How can a binder grip a surface where arginines lie close to glutamates, strand backbone invites hydrogen bonds, and proline-rich loops offer nonpolar contact? That is the problem posed by this site on a bacterial quercetin dioxygenase-like cupin family protein.

Target sequence: MDTLIRRAEARRTTTPNATMTTFASPTQGASRQALWRVEMAPGAAGPDHVMAGEQIWAVVAGAARVEVAGEVADLGPGDTLVLPAGVLRRIHADADRGLEAVVTGPGDDTASGPGREPVVPPWIA

Starting antibody Fv: VH: EVQLVQSGAEVKKPGASVKVSCKASGYTFAGYPMHWVRQAPGQGLEWIGGILPFFDQTFYRRKFQGRVTMTADTSTSTVYMELSSLRSEDTAVYYCARLKDHTDSGFGYWGQGTLVTVSS VL: DVQVTQSPSSLSASVGDRVTITCRSSQSLLDKDGNNYLSWYLHKPGKAPQLLIYEASNRASGVPDRFSGSGSGTDFTLTISSLQPEDFATYYCQQEYELPWTFGQGTKVEIK

Modelled complex:
Amino acid sequence: MDTLIRRAEARRTTTPNATMTTFASPTQGASRQALWRVEMAPGAAGPDHVMAGEQIWAVVAGAARVEVAGEVADLGPGDTLVLPAGVLRRIHADADRGLEAVVTGPGDDTASGPGREPVVPPWIA
Amino acid sequence: EVQLVQSGAEVKKPGASVKVSCKASGYTFAGYPMHWVRQAPGQGLEWIGGILPFFDQTFYRRKFQGRVTMTADTSTSTVYMELSSLRSEDTAVYYCARLKDHTDSGFGYWGQGTLVTVSS
Amino acid sequence: DVQVTQSPSSLSASVGDRVTITCRSSQSLLDKDGNNYLSWYLHKPGKAPQLLIYEASNRASGVPDRFSGSGSGTDFTLTISSLQPEDFATYYCQQEYELPWTFGQGTKVEIK
């Protein structure tokens, strides 16, 4: 079945703050949406950034503090956060438990930062 | 086609700094991390660190922390690695390298290497 | 840090011989999705390293069928089924399971 992507076919991308495991994307299953797992070590923090599209974050394990649009959301296992398009965000993994979440968004989504051109992140492409 | 072209060989004295460039072409530069690997004479390969150009985020092997700086210029698709406080053991061929695809599954693309010689 | 150690450090073999190089990791390189993050490279003097095998057992594009990788967890093997004159080189394993990424010390393969 060409649309079935087995667990071992997932691809992993390492960044300084996180490990992303992509289950589906435009280059992996020809999907217009992307689906990946994010794992952050205890105390890790991602960069401030903006996504052109909406993302949905579902926490599987650990905990996170998310700064979004000047507000703070504290997430634990089973919580779901919708991150609106165009809104500045930063993810902080719990100091003791780290974070594991499953994330989805548009497969052509782009990330941007101050003074930088938008790019499709490797784990979404 | 993916190409990584590095700057030419350098001869430096102990205590100086060196800045090696790696110009990329044939792919979306900002979307892939660029890594640096070196090989000293008679030694094996050693990973130094890398940079994710889009976020300007770096990851350095601890032994180089404080002496290495990696930067990226997305307008020229060029990554720079600067190593300061040079010692004779820093004599090596320095490679830039990119993963073969969007996964952590091997360096598929390499620059031609830049020999840096540190001698008094 | 994860350390990987190769054996042997060097070997001599004739054209046509089967060559086996091992790589042992200080901890498992098998992730929760069932993939082993171990790569093999060929390196000749004056040239950049060349990727041979990724994720323990997958041949990189353009790599001849005589190269194969096997193993899981902590023990990995590169096999050259029938050594060719162009296979004279130093071979490296590398783990990309955990930062910092590390290489083995190398195995020099010499043709008799």

Every structure and binding effect here is a computer prediction, not a measurement. Residues are numbered sequentially along each chain, and each mutant is compared with the parent sequence, the best design so far.

## Mutant 1

Q: Would heavy-chain Ala30Lys + light-chain Lys32Ala bind any differently from the parent sequence?

A: Yes, it is predicted to bind more weakly and is set aside. Light-chain Lys32 lies against the like-charged target Arg37 but forms salt bridges with target Glu39 and Glu100. Alanine loses both bridges, a likely cost, although the substitutions are not tested separately. New links do not compensate: heavy-chain Lys30 hydrogen-bonds to the target Glu117 backbone, and light-chain Ala32 and Asp33 make polar contacts with target Arg7.

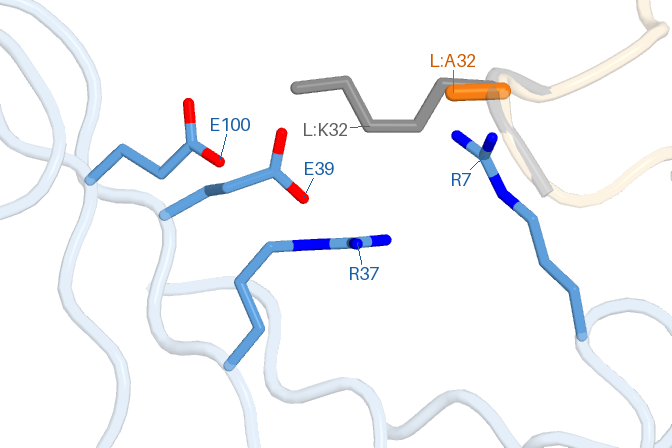
Light-chain Lys32Ala, with the old side chain gray, the new one orange, and target Arg7, Arg37, Glu39 and Glu100 blue. The close-ups each come from a single predicted structure, whose polar contacts are dashed; some don't hold up in repeat predictions, and the text doesn't count them.

## Mutant 2

Q: Could heavy-chain Thr103Ser give a tighter hold on the target?

A: Yes, a tighter hold is predicted, and this becomes the parent sequence. In CDR-H3, threonine rests against target Arg11 and hydrogen-bonds to the target Arg12 backbone. Serine, one methyl group smaller, only grazes this strand, so the contacts do not explain the gain.

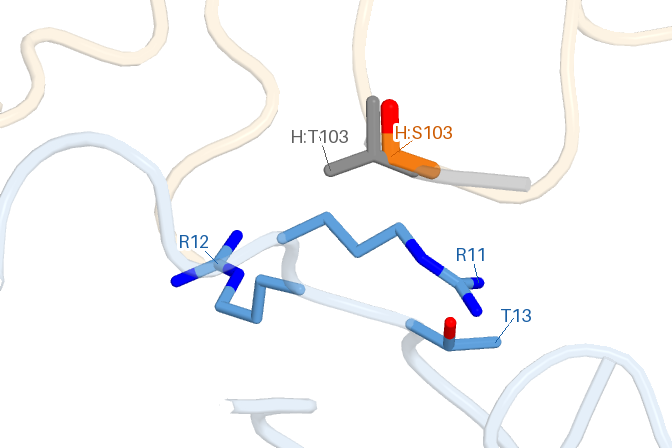
Heavy-chain Thr103Ser beside target Arg11, Arg12 and Thr13.

## Mutant 3

Q: Tighter or looser binding after heavy-chain His102Gly + light-chain Asn35Asp?

A: Neither, really, in the prediction, so the parent sequence stays. Glycine gives up histidine's packing against target Pro122 and Ala125 and a backbone hydrogen bond to target Thr13. Aspartate stays against target Ala8 but loses the hydrogen bond to its backbone. Heavy-chain Tyr32 now meets target Pro122, which may offset some of the loss.

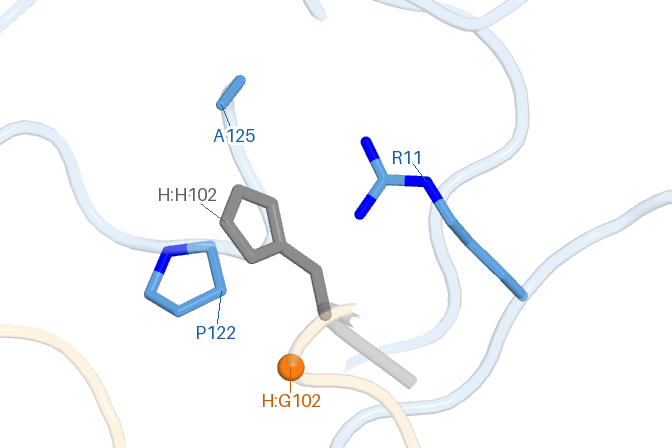
Heavy-chain His102Gly with target Arg11, Pro122 and Ala125.

## Mutant 4

Q: Is light-chain Lys32Phe better, worse or the same for binding?

A: Worse, as modelled, and it is not kept. The ring lies against target Thr21, Phe23 and Arg37 but cannot form lysine's salt bridges. Neighbouring light-chain Asp33 also loses its bridge to target Arg37. Nonpolar contact seems a poor replacement for charge pairing here.

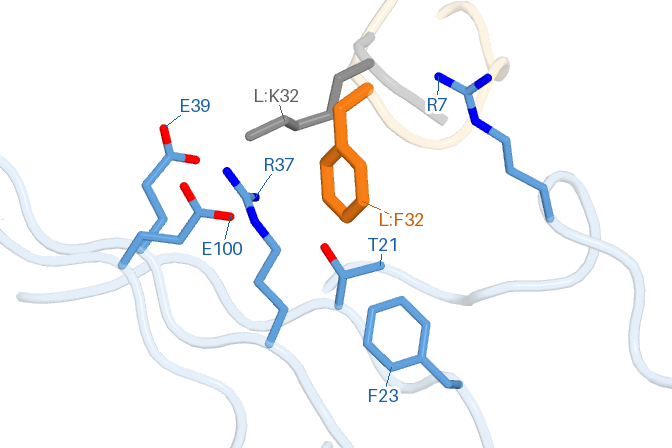
Light-chain Lys32Phe among target Thr21, Phe23, Arg37, Glu39 and Glu100.

## Mutant 5

Q: What is the expected outcome of heavy-chain Phe54Leu + light-chain Lys32Arg?

A: Binding is expected to improve, and both substitutions enter the parent sequence. Arginine keeps the salt bridges to target Glu39 and Glu100, and its backbone gains a hydrogen bond to target Arg7. In CDR-H2, leucine retains contact with target Val119 while trading target Pro122 and Trp123 for Ala111 and Pro121. Each preserves its position's chemical character, and either or both could supply the gain.

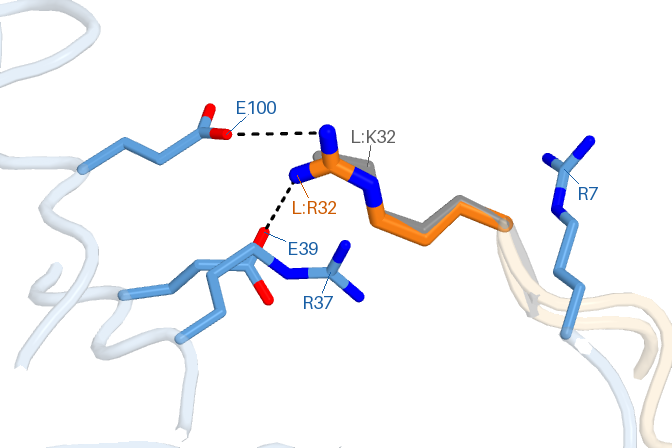
Light-chain Lys32Arg with target Arg7, Arg37, Glu39 and Glu100.

## Mutant 6

Q: Would light-chain Asn35Pro + Tyr37Gly change how the antibody binds?

A: Yes, computed binding is weaker, and the pair is dropped. Proline loses asparagine's hydrogen bond to the target Ala8 backbone, and glycine removes the ring resting on target Arg12. That arginine also loses its links to heavy-chain Asp104 and light-chain Glu96. The tyrosine may help position it, though proline could also disturb CDR-L1.

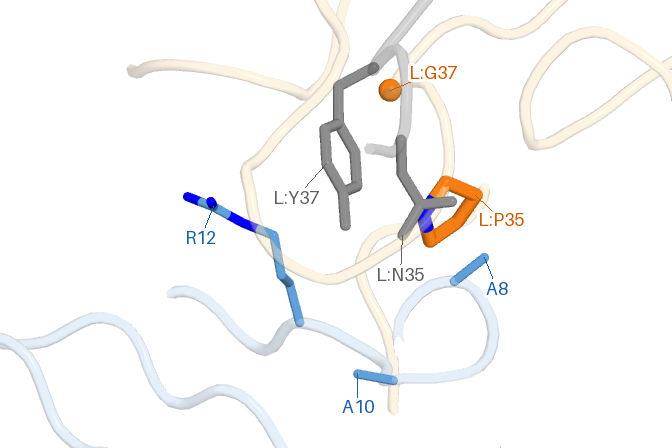
Light-chain Asn35Pro + Tyr37Gly near target Ala8, Ala10 and Arg12.

## Mutant 7

Q: Could light-chain Asn35Arg + Leu99Gly tighten the hold?

A: No, the predicted hold is looser, so neither is kept. Arginine hydrogen-bonds to the backbone of target Ala10, replacing asparagine's contacts with target Ala8. Glycine removes leucine's packing against target Thr14, and heavy-chain Asp104 stops packing there too. The cost cannot be assigned to either substitution alone.

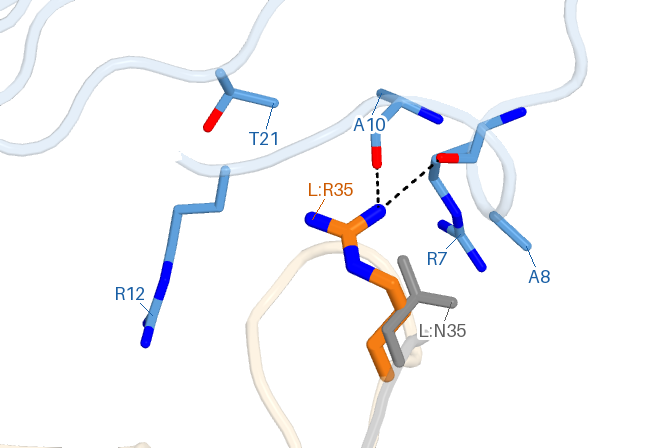
Light-chain Asn35Arg with target Arg7, Ala8, Ala10, Arg12 and Thr21.

## Mutant 8

Q: Tighter or looser after light-chain Asp33Lys?

A: Looser, by prediction, and the parent sequence stands. Aspartate forms a salt bridge with target Arg37. The lysine mutant loses it while gaining hydrogen bonds to target Arg7, Ala8 and Ala10. These probably cannot repay the cost of reversing a charge among the target's arginines.

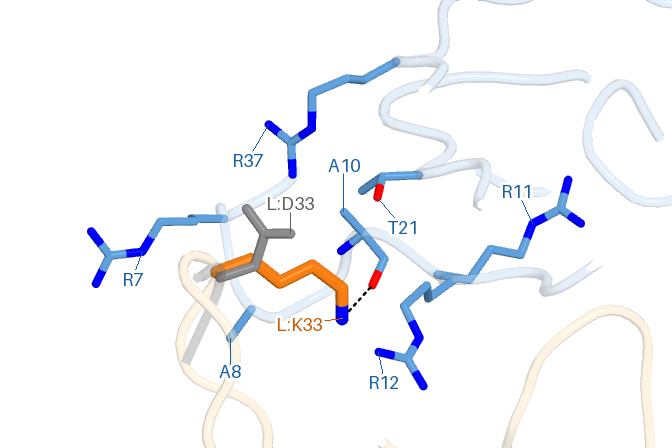
Light-chain Asp33Lys among target Arg7, Ala8, Ala10 and Arg37.

## Mutant 9

Q: Does heavy-chain Pro53Ile bind better, worse or the same?

A: Better, as computed, and it joins the parent sequence. Proline's backbone hydrogen-bonds to target Arg116, whereas isoleucine only brushes that residue. Elsewhere, heavy-chain Ser103 settles against target Arg11, while links to target Pro16 and Arg7 lapse. The contacts offer no clear explanation, though removing proline's constraint may let CDR-H2 sit more comfortably.

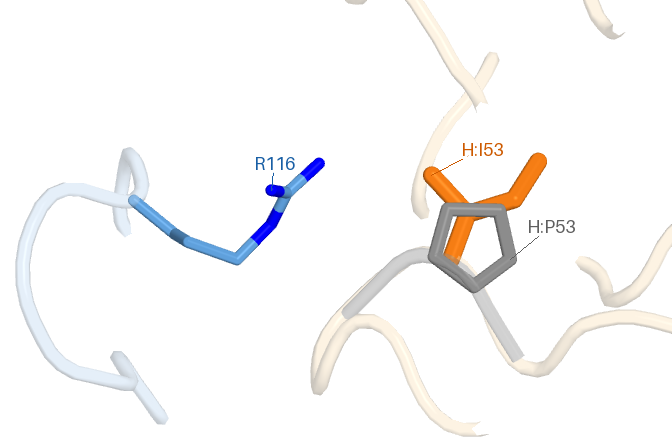
Heavy-chain Pro53Ile beside target Arg116.

## Mutant 10

Q: What should we expect from heavy-chain Ser103Thr + Gly108Ala?

A: Binding is expected to be impaired, and the pair is discarded. Threonine meets target Arg11 as serine does, and heavy-chain position 108 has no lasting target contact either way. However, heavy-chain Asp104 loses its salt bridge to target Arg12, and heavy-chain Gln57 its hydrogen bond to target Asn17. This fits the earlier preference for serine, although alanine may contribute indirectly.

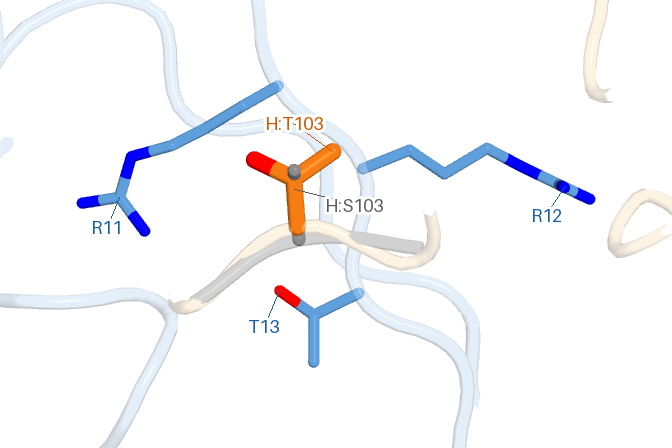
Heavy-chain Ser103Thr with target Arg11, Arg12 and Thr13.

## Mutant 11

Q: Would heavy-chain Gly31Asn + Thr58Ala bind any differently?

A: No, predicted binding is essentially unchanged, and neither is carried forward. Asparagine hydrogen-bonds to the backbone of target Val120, which glycine only skims. Alanine loses threonine's faint contact with target Pro16, and some packing against target Pro47 and Ala125 disappears elsewhere. An added hydrogen bond need not bring a net gain.

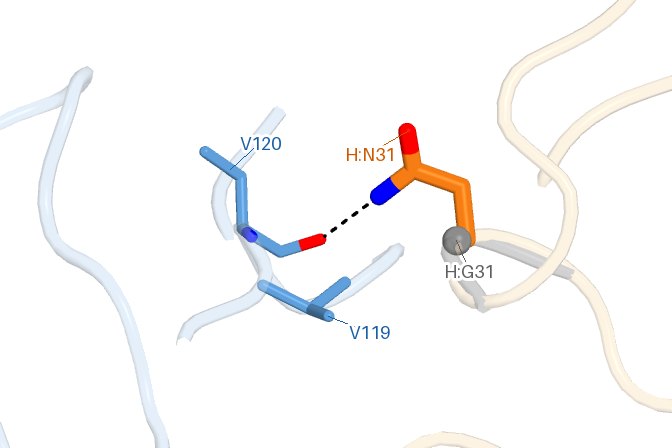
Heavy-chain Gly31Asn near target Val119 and Val120.

## Mutant 12

Q: Could heavy-chain Ser103Asp + Asp104Thr give a tighter hold?

A: No, the modelled hold is far looser, and the pair is rejected. Heavy-chain Asp104 engages target Arg12 through a salt bridge and a backbone hydrogen bond, rests against target Thr13, and hydrogen-bonds to target Thr14. Threonine keeps none of this, and the new aspartate next door merely lies against target Arg11, as serine does. Although both residues change together, the acid's exact placement probably matters.

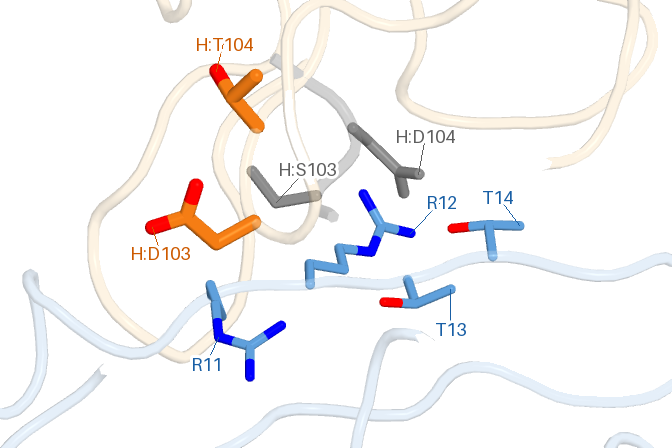
Heavy-chain Ser103Asp + Asp104Thr along target Arg11, Arg12, Thr13 and Thr14.

## Mutant 13

Q: Tighter or looser binding with light-chain Tyr97Glu?

A: Neither, according to the prediction, so tyrosine stays. This CDR-L3 position keeps its backbone hydrogen bond to target Arg12 and adds a salt bridge. That arginine already pairs with heavy-chain Asp104, so another acid may only just repay the cost of shedding water.

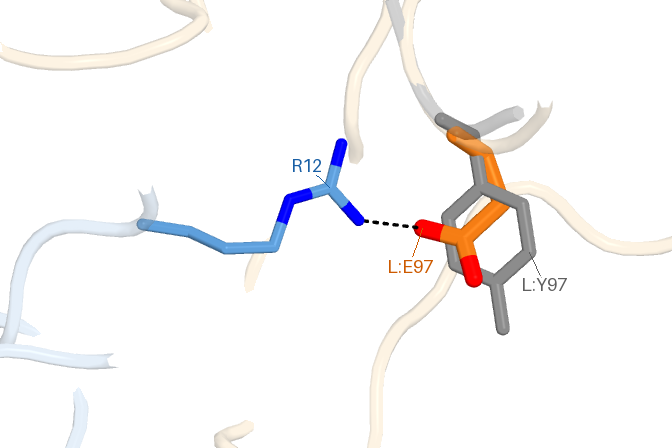
Light-chain Tyr97Glu beside target Arg12.

## Mutant 14

Q: Is light-chain Leu99Ser better, worse or the same as the parent sequence?

A: About the same in predicted binding, and it is not adopted. Serine loses leucine's contact with target Thr14, and heavy-chain Asp104 stops packing there. The same losses occur in mutant 7, suggesting that its penalty comes from light-chain Asn35Arg or from something particular to glycine.

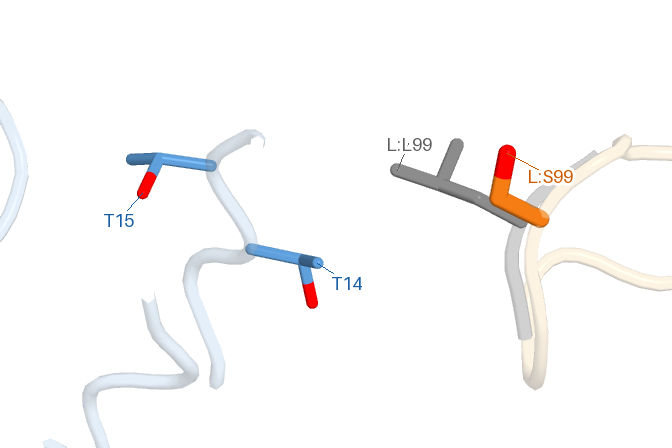
Light-chain Leu99Ser near target Thr14 and Thr15.

## What the target asks of a binder

The best design carries heavy-chain Pro53Ile + Phe54Leu + Thr103Ser and light-chain Lys32Arg. It is predicted to bind far better than the start, with a confidently modelled interface.

Final sequence: VH: EVQLVQSGAEVKKPGASVKVSCKASGYTFAGYPMHWVRQAPGQGLEWIGGILILFDQTFYRRKFQGRVTMTADTSTSTVYMELSSLRSEDTAVYYCARLKDHSDSGFGYWGQGTLVTVSS VL: DVQVTQSPSSLSASVGDRVTITCRSSQSLLDRDGNNYLSWYLHKPGKAPQLLIYEASNRASGVPDRFSGSGSGTDFTLTISSLQPEDFATYYCQQEYELPWTFGQGTKVEIK

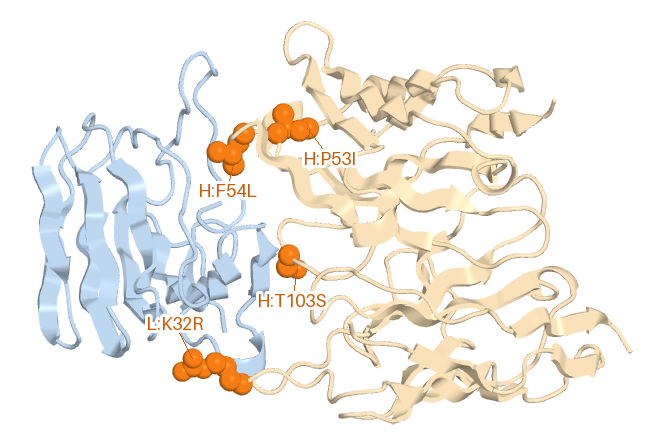
The final complex, with the target pale blue, the binder pale orange and side chains that differ from the start as orange spheres.

The predictions favor precisely placed charges: heavy-chain Asp104 against the target strand from Arg12 to Thr14, a positive side chain at light-chain 32 for target Glu39 and Glu100, and light-chain Asp33 for target Arg37. They also support keeping light-chain Asn35 and Tyr37 against target Ala8 and Arg12, though that evidence comes from paired substitutions, and a mutant with aspartate at light-chain 35 holds level.

On the heavy chain, they prefer serine to threonine at 103 and isoleucine to proline at 53, with nonpolar Leu54 and Phe55 covering the target's proline-rich loops. They argue against moving the CDR-H3 aspartate, removing the charge at light-chain 32 or reversing it at light-chain 33, even when the replacement makes new contacts.